# Designing a minibinder against a Nocardia DUF397 domain-containing protein

Target sequence: MATTAGARSGDTGWFTSSRSNNGNQCVEVRFDGEAVLIRDSKYRRDPAADPAAEPVITVPAALWSDFLGALRAGRPHPGLGTEPTADGGMLLRHGTITLRYTAAEWQAFLAGVHDREFDRALAAPGR

Starting binder: SSEEAQHVENKIKNFIRFLREGGMPELAKRYFREIIRYIKENPESEEGRELRRLFIELLREALQ

Backbone model:
């Protein structure tokens, strides 16, 4: 029997920048208590991709806040690495995990960062 | 502008998602204010009318 297409548990709690030009953002962020999770929506578009192997960056909330400040200042952050790609995109690294974003995906994410859409204070504190 | 209208449409979709799932109450409140502001400031434009219709339609669906 067909599964319900709109009720996937893997999407719960994840959100993206309102600045995307198509609504299907590829920088996805989730606040989970004292952790912040980051993933790439492109991974799940590949029907051959193993859901159990999906790369997810997890960082402490304090590191995330410092990272957002560094991004707004145009500076790198030692705990969450960024490396521009030749085609204008961005690699995001933490530990052994690398996420690759296109220029459009990263620009929409940065616009959201500048608009304060990813500040952890926006999450429900009393969970 | 049509870019601004696109951003508001994205906020509508995100707001509905937040309403269904919980977990982002402050961003949901912010988006609600921004959506309402745009609609009230653009009541006669085609984009404003379309976004109002979309917002009402998606709210109705989310609340059933």
């Amino acid at each position: 029997m067909a599964t319900t297409a709109g009720a996937r548990s893997g999407d719960t709690g994840w959100f993206t920048s309102s600045r995307s030009n198509n609504g299907n953002q590829c920088v996805e962020v989730r606040f989970d208590g004292e952790a912040v999770l980051i993933r790439d929506s492109k991974y799940r578009r590949d029907p051959a991709a193993d859901p159990a192997a999906e790369p997810v960056i997890t960082v402490p909330a304090a590191l995330w806040s410092d990272f957002l400040g560094a991004l707004r200042a145009g500076r790198p952050h030692p705990g969450l690495g960024t490396e521009p790609t030749a085609d204008g995109g961005m690699l995001l690294r933490h530990g052994t995990i690398t996420l690759r974003y296109t220029a459009a995906e990263w620009q929409a994410f940065l616009a959201g960062v500048h608009d304060r859409e990813f500040d952890r204070a926006l999450a429900a504190p009393g969970r | 502008s049509s870019e601004e209208a696109q951003h508001v449409e994205n906020k509508i979709k995100n707001f509905i998602r937040f309403l269904r799932e919980g977990g982002m109450p402050e961003l949901a409140k912010r988006y609600f204010r921004e959506i309402i502001r745009y609609i009230k400031e653009n009541p006669e434009s085609e984009e404003g009318r379309e976004l109002r219709r979309l917002f009402i339609e998606l709210l109705r669906e989310a609340l059933q």

All structures and outcomes here are computed predictions, untested by experiment.

## Asparagine 10 to histidine, glutamate 26 to aspartate, leucine 27 to isoleucine

Q: The binder's Asn10 hydrogen-bonds to the target's backbone at Ser18 and Ser20. Glu26 and Leu27 touch target Leu122, and Leu27 also meets Glu117. Would these three swaps be a gain or a loss for binding?

A: A large predicted loss, with no reliable binding position. Histidine may not reproduce asparagine's backbone bonds, but any of the swaps could be responsible.

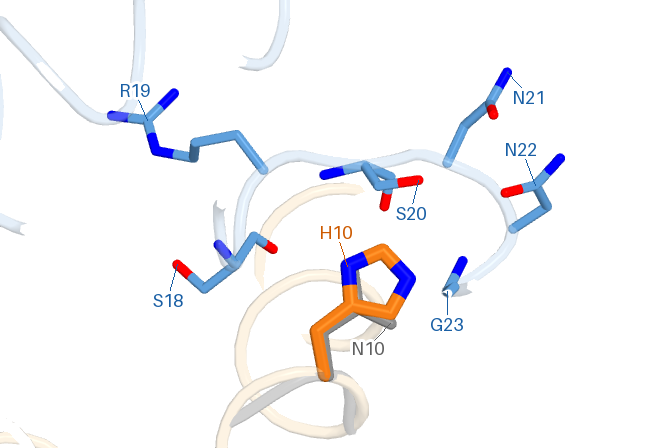
Asparagine 10 to histidine on the earlier pose near target Ser18 and Ser20, with the old side chain gray, the new one orange and target residues blue. Here and below, any dashes link polar atoms that lie close in one sampled model; only those that persist from model to model count as bonds in the text.

## Lysine 11 to arginine

Q: Lys11, in the binder's first helix, rests against target Ser18. Would arginine hurt binding?

A: Yes, it is predicted to hurt badly, leaving the binder's placement uncertain. The charge is unchanged, so arginine's broader tip may be the problem.

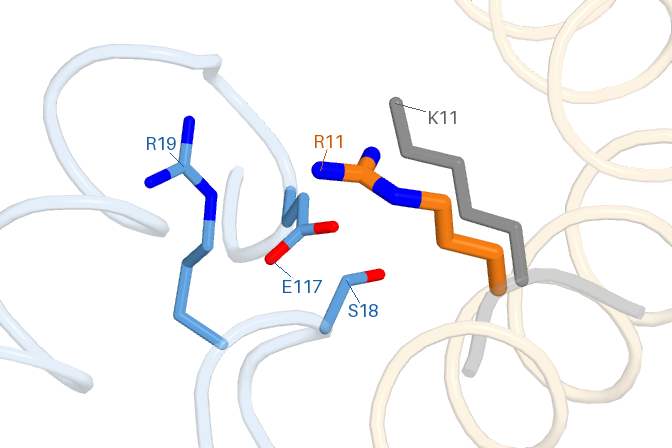
Lysine 11 to arginine near target Ser18, Arg19 and Glu117.

## Methionine 24 to phenylalanine

Q: Met24, in the loop between the binder's first two helices, touches target Phe15, Phe31, Leu122 and Ala123. Is a phenylalanine variant better, worse or a tie?

A: Far worse in the prediction, with no dependable docking. The patch is hydrophobic, but a rigid ring may not fit where a flexible chain does.

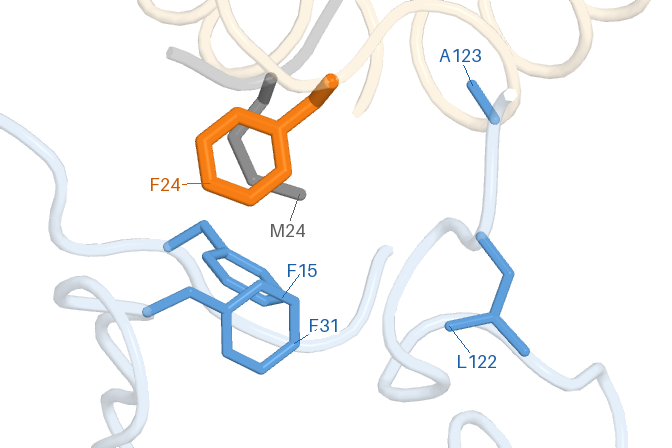
Methionine 24 to phenylalanine near target Phe15, Phe31 and Leu122.

## Histidine 7 to arginine

Q: The binder's His7 lies against target Arg19. Would you expect arginine to destabilise the complex?

A: Yes, the complex is likely much less stable. Arg7 hydrogen-bonds to target Asn21, but the binder shifts. Despite some new contacts, it loses backbone bonds to target Ser18 and Trp14 and packing on Phe15. A long, positive side chain may sit poorly beside Arg19.

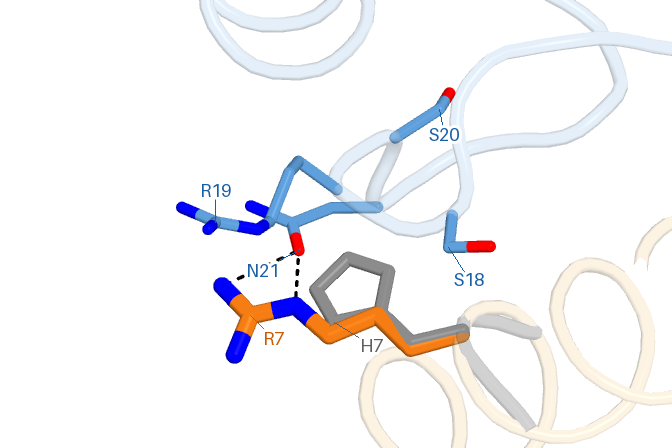
Histidine 7 to arginine near target Arg19 and Asn21, with the old binder laid onto the new pose.

## Histidine 7 to leucine, arginine 17 to tyrosine, proline 25 to valine

Q: Binder His7 touches target Arg19, Arg17 bonds to the backbone of target Asp11 and Trp14, and Pro25 meets target Ala124. After these swaps, how well does the binder bind?

A: Probably far less well, and no convincing pose emerges. Lost backbone bonds or a loosened start to the second helix could explain it, but the effects cannot be separated.

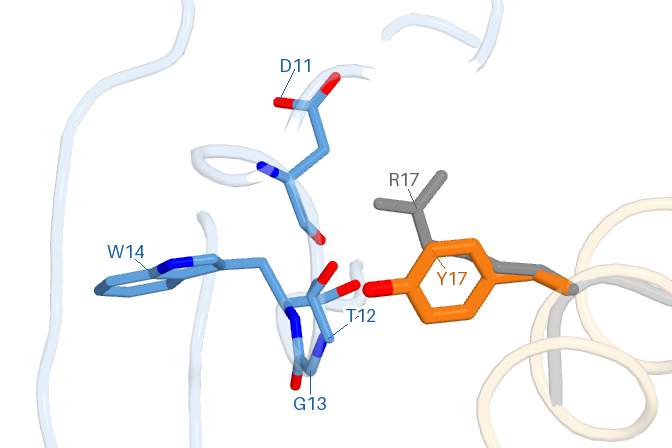
Arginine 17 to tyrosine on the earlier pose, near target Asp11 and Trp14.

## Lysine 11 to phenylalanine

Q: The binder still has Lys11 against target Ser18. Would phenylalanine be a gain or a loss?

A: A large predicted loss, again without a settled position. Both arginine and phenylalanine fare badly, suggesting that this polar spot suits a slender side chain.

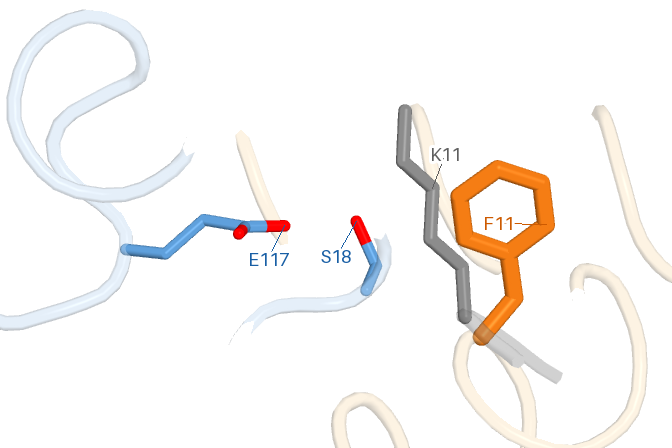
Lysine 11 to phenylalanine near target Ser18 and Glu117.

## Arginine 17 to asparagine, glutamate 21 to asparagine, isoleucine 39 to phenylalanine

Q: Binder Arg17 bonds to the target backbone at Asp11 and Trp14, and Glu21 at Gly13. Ile39, in the second helix, has no lasting target contact. Would these swaps hurt binding?

A: No, they are predicted to help, and this candidate becomes the best design so far. Asn17 bonds to the backbone of target Gly13 and Trp14, binder Asn21 rests on Thr12, and Phe39 stays off the interface. Binder His7 gains bonds to target Asn21 and the Arg19 backbone, while Gln6 gains contact with that same asparagine. Shorter side chains may let the helix seat more closely, though no single swap can be credited.

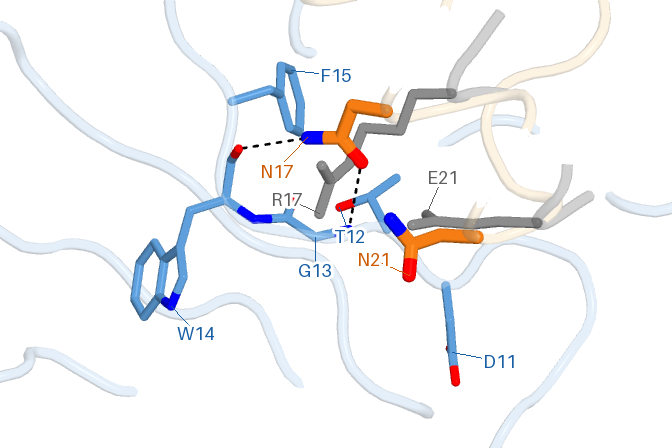
Arginine 17 to asparagine and glutamate 21 to asparagine near target Thr12, Gly13 and Trp14.

## Tyrosine 31 to tryptophan

Q: Tyr31, in the binder's second helix, touches target Ser18 and hydrogen-bonds to Glu117. Is a tryptophan variant better, worse or a tie?

A: Predicted to be far worse. Trp31 still touches Glu117, but the binder moves, and His7 and Asn10 lose their backbone bonds to target Arg19 and Ser18. The double ring is probably too bulky.

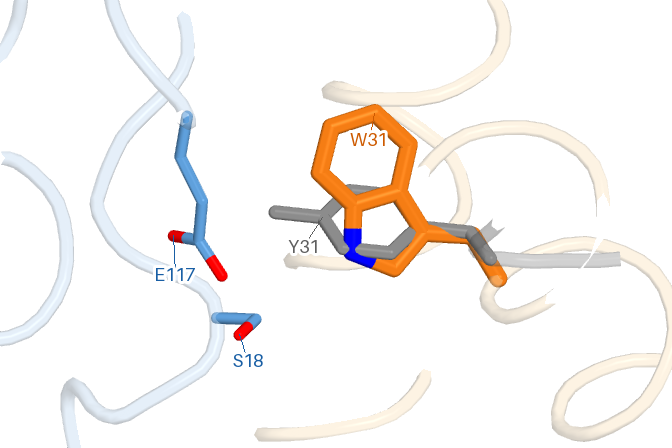
Tyrosine 31 to tryptophan near target Ser18 and Glu117.

## Leucine 27 to aspartate

Q: The binder's Leu27 sits against target Glu117. Would you expect aspartate to destabilise the complex?

A: Yes, likely severely, with no trustworthy pose. Aspartate removes a nonpolar surface and probably repels the glutamate.

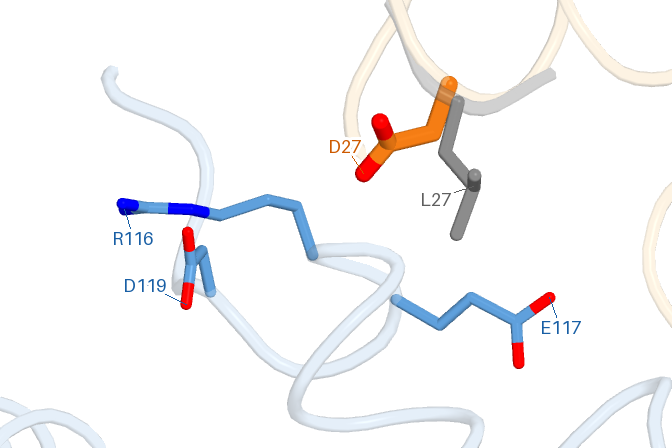
Leucine 27 to aspartate on the earlier pose, near target Arg116, Glu117 and Asp119.

## Leucine 27 to alanine

Q: With alanine replacing the binder's Leu27, which touches target Glu117, how well does it bind?

A: Probably far less well. Ala27 makes no lasting contact, and the binder docks differently. Since an uncharged replacement also does poorly, leucine's size and shape seem to matter.

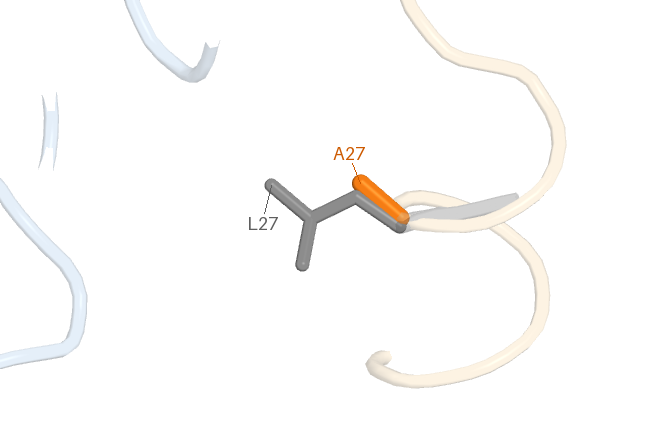
Leucine 27 to alanine, with the old binder laid onto the new pose.

## Asparagine 10 to glutamate, asparagine 17 to tyrosine, tyrosine 31 to phenylalanine

Q: Binder Asn10 bonds to the target backbone at Ser18 and Ser20, and Asn17 at Gly13 and Trp14. Tyr31 touches target Ser18 and bonds to Glu117. Are these swaps a gain or a loss?

A: A large predicted loss, leaving the docking unresolved. Removing two backbone-binding amides is a plausible cause, though this candidate isolates none of its swaps.

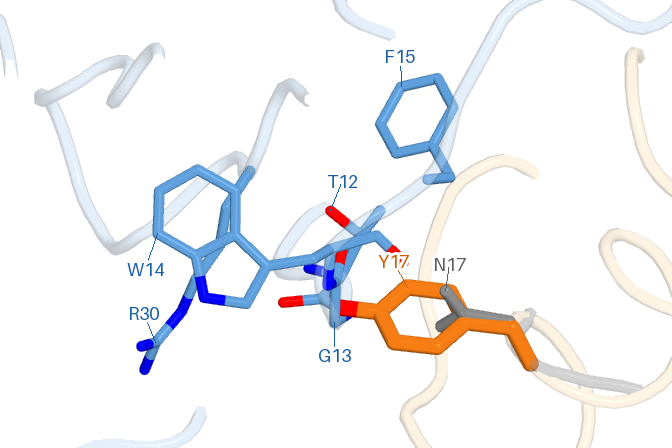
Asparagine 17 to tyrosine on the earlier pose, near target Gly13 and Trp14.

## Glycine 23 to histidine

Q: Gly23, in the binder's loop, makes a backbone-to-backbone hydrogen bond with target Asp11. Would histidine hurt binding?

A: No, likely no real effect, and the swap is not kept. His23 rests on target Gly13 and the binder shifts. New contacts with target Gly10 and Phe15 may offset those lost at Arg19 and Asn21.

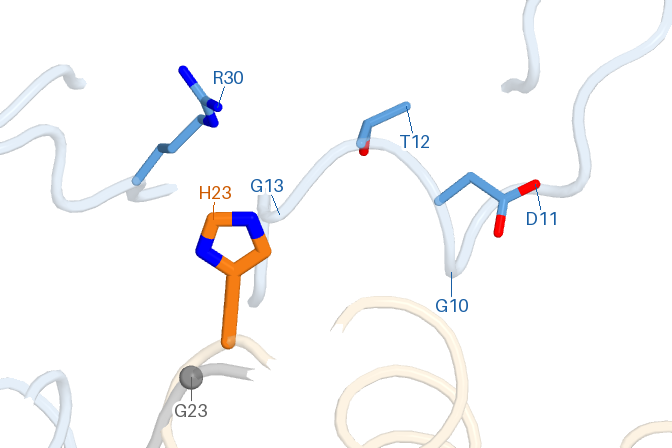
Glycine 23 to histidine near target Gly10, Asp11 and Gly13.

## Tyrosine 31 to phenylalanine

Q: Binder Tyr31 touches target Ser18 and bonds to Glu117. Is the variant with phenylalanine alone better, worse or a tie?

A: Better, by prediction, and it becomes the best design so far. The ring gives up the hydrogen bond but packs against both Ser18 and Glu117. Given the tryptophan result, a compact ring seems more valuable than the hydroxyl. The earlier triple swap containing this change probably suffered from position 10, 17 or both.

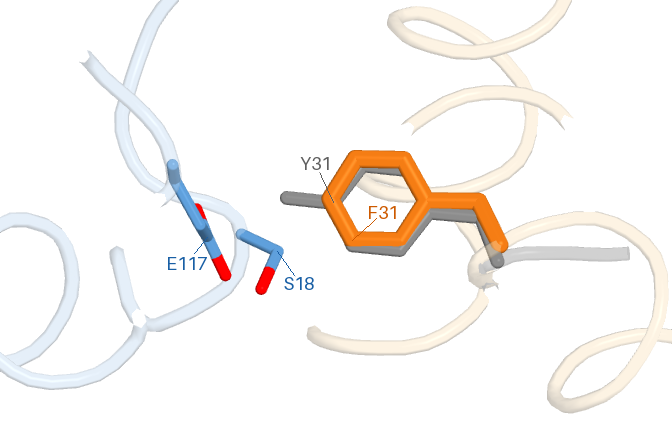
Tyrosine 31 to phenylalanine near target Ser18 and Glu117.

## Glutamate 3 to isoleucine, asparagine 14 to threonine, methionine 24 to glutamine

Q: Binder Glu3 grazes target Asn21, Asn14 bonds to the target's Thr16 backbone, and Met24 touches target Phe31. Would you expect these swaps to destabilise the complex?

A: No, stability likely stays about the same, and they are not adopted. Ile3 packs against target Asn21, Thr14 keeps the Thr16 bond and adds contact with Phe15, and Gln24 only brushes Arg116 and Asp119. The binder shifts, losing backbone bonds to target Gly13, Ser18 and Arg19 while gaining contacts elsewhere, so the changes may cancel.

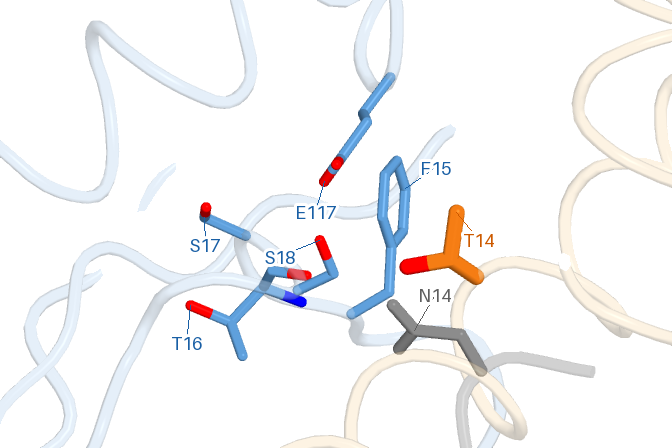
Asparagine 14 to threonine near target Phe15 and Thr16.

## Asparagine 14 to aspartate

Q: The binder's Asn14 bonds to the backbone of target Thr16. With aspartate there, how well does it bind?

A: Probably far less well, with no credible placement. Asparagine and threonine are neutral and can donate a hydrogen bond. Aspartate is charged and cannot, which may explain the difference.

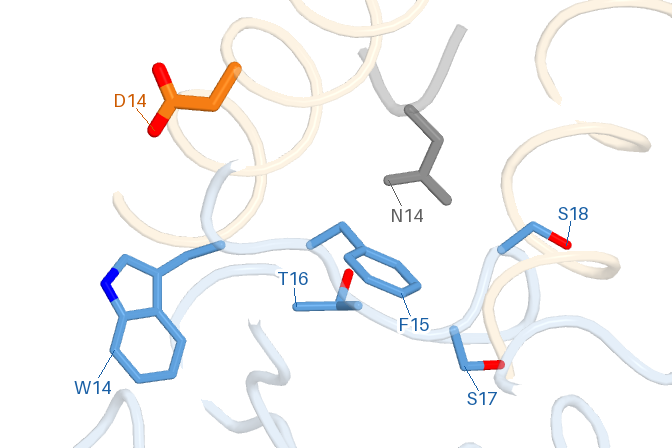
Asparagine 14 to aspartate on the earlier pose, near target Phe15, Thr16 and Ser17.

## Glutamine 6 to glycine

Q: Binder Gln6 leans on target Asn21. Would glycine be a gain or a loss?

A: A large predicted loss. The contact disappears, the binder shifts, and its His7 lets go of target Arg19 and Asn21, bonding to the Ser20 backbone instead. Glycine may also weaken the helix.

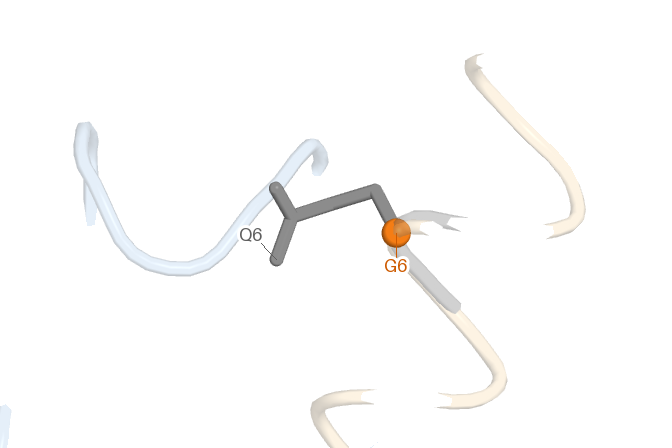
Glutamine 6 to glycine, with the old binder laid onto the new pose.

## Glutamate 3 to lysine

Q: Glu3, near the start of the binder's first helix, only skims target Asn21. Would lysine hurt binding?

A: Yes, it is predicted to hurt, though less than the other losses. Lys3 packs against target Asn21, but binder His7 loses its bond to the Arg19 backbone. The contacts do not show why.

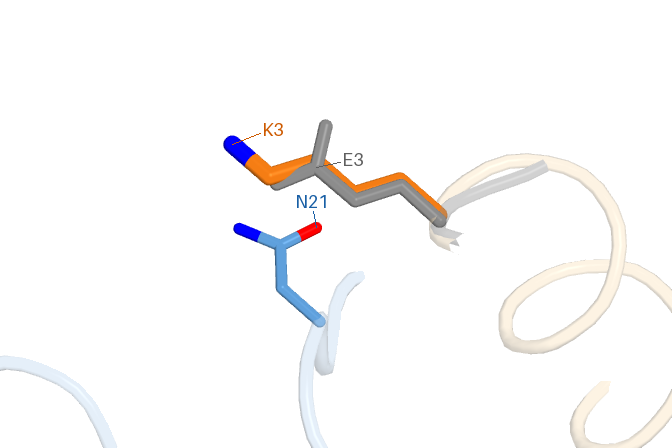
Glutamate 3 to lysine near target Asn21, with the old binder laid onto the new pose.

## The resulting design

The best design overall carries arginine 17 to asparagine, glutamate 21 to asparagine, tyrosine 31 to phenylalanine and isoleucine 39 to phenylalanine. It is predicted to bind far better than the starting binder, with a confidently modelled interface.

Final binder: SSEEAQHVENKIKNFINFLRNGGMPELAKRFFREIIRYFKENPESEEGRELRRLFIELLREALQ

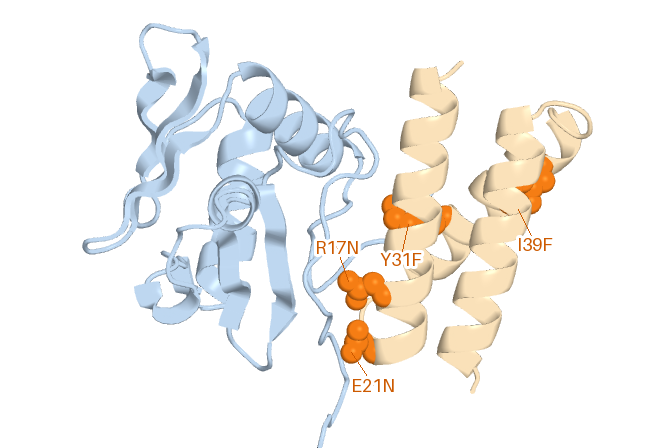
The final complex, with the target pale blue, the binder pale orange and the changed side chains as orange spheres.

## What this target wants from a binder

The predictions favor a helix that offers compact, neutral hydrogen-bonding side chains to the target's loop backbone from Gly13 to Ser20. Binder His7, Asn10, Asn14 and Asn17 fill this role, supported by Gln6 and a slender Lys11. Binder Phe18 and Asn21 rest on target Thr12, with Phe18 also covering Phe15.

Beyond that helix, the binder's Gly23 and Arg30 bond to the backbone of target Asp11 and Asp115, and flexible Met24 touches target Phe31. Around target Glu117, the predictions favor nonpolar packing from leucine at binder position 27 and phenylalanine at 31.

They disfavor bulkier side chains at binder positions 7, 11, 24 and 31, aspartate at 14 or 27, alanine at 27, glycine at 6 and lysine at 3. Tyrosine at 17 and replacements at 10 are suspect too, though they were tried only alongside other swaps.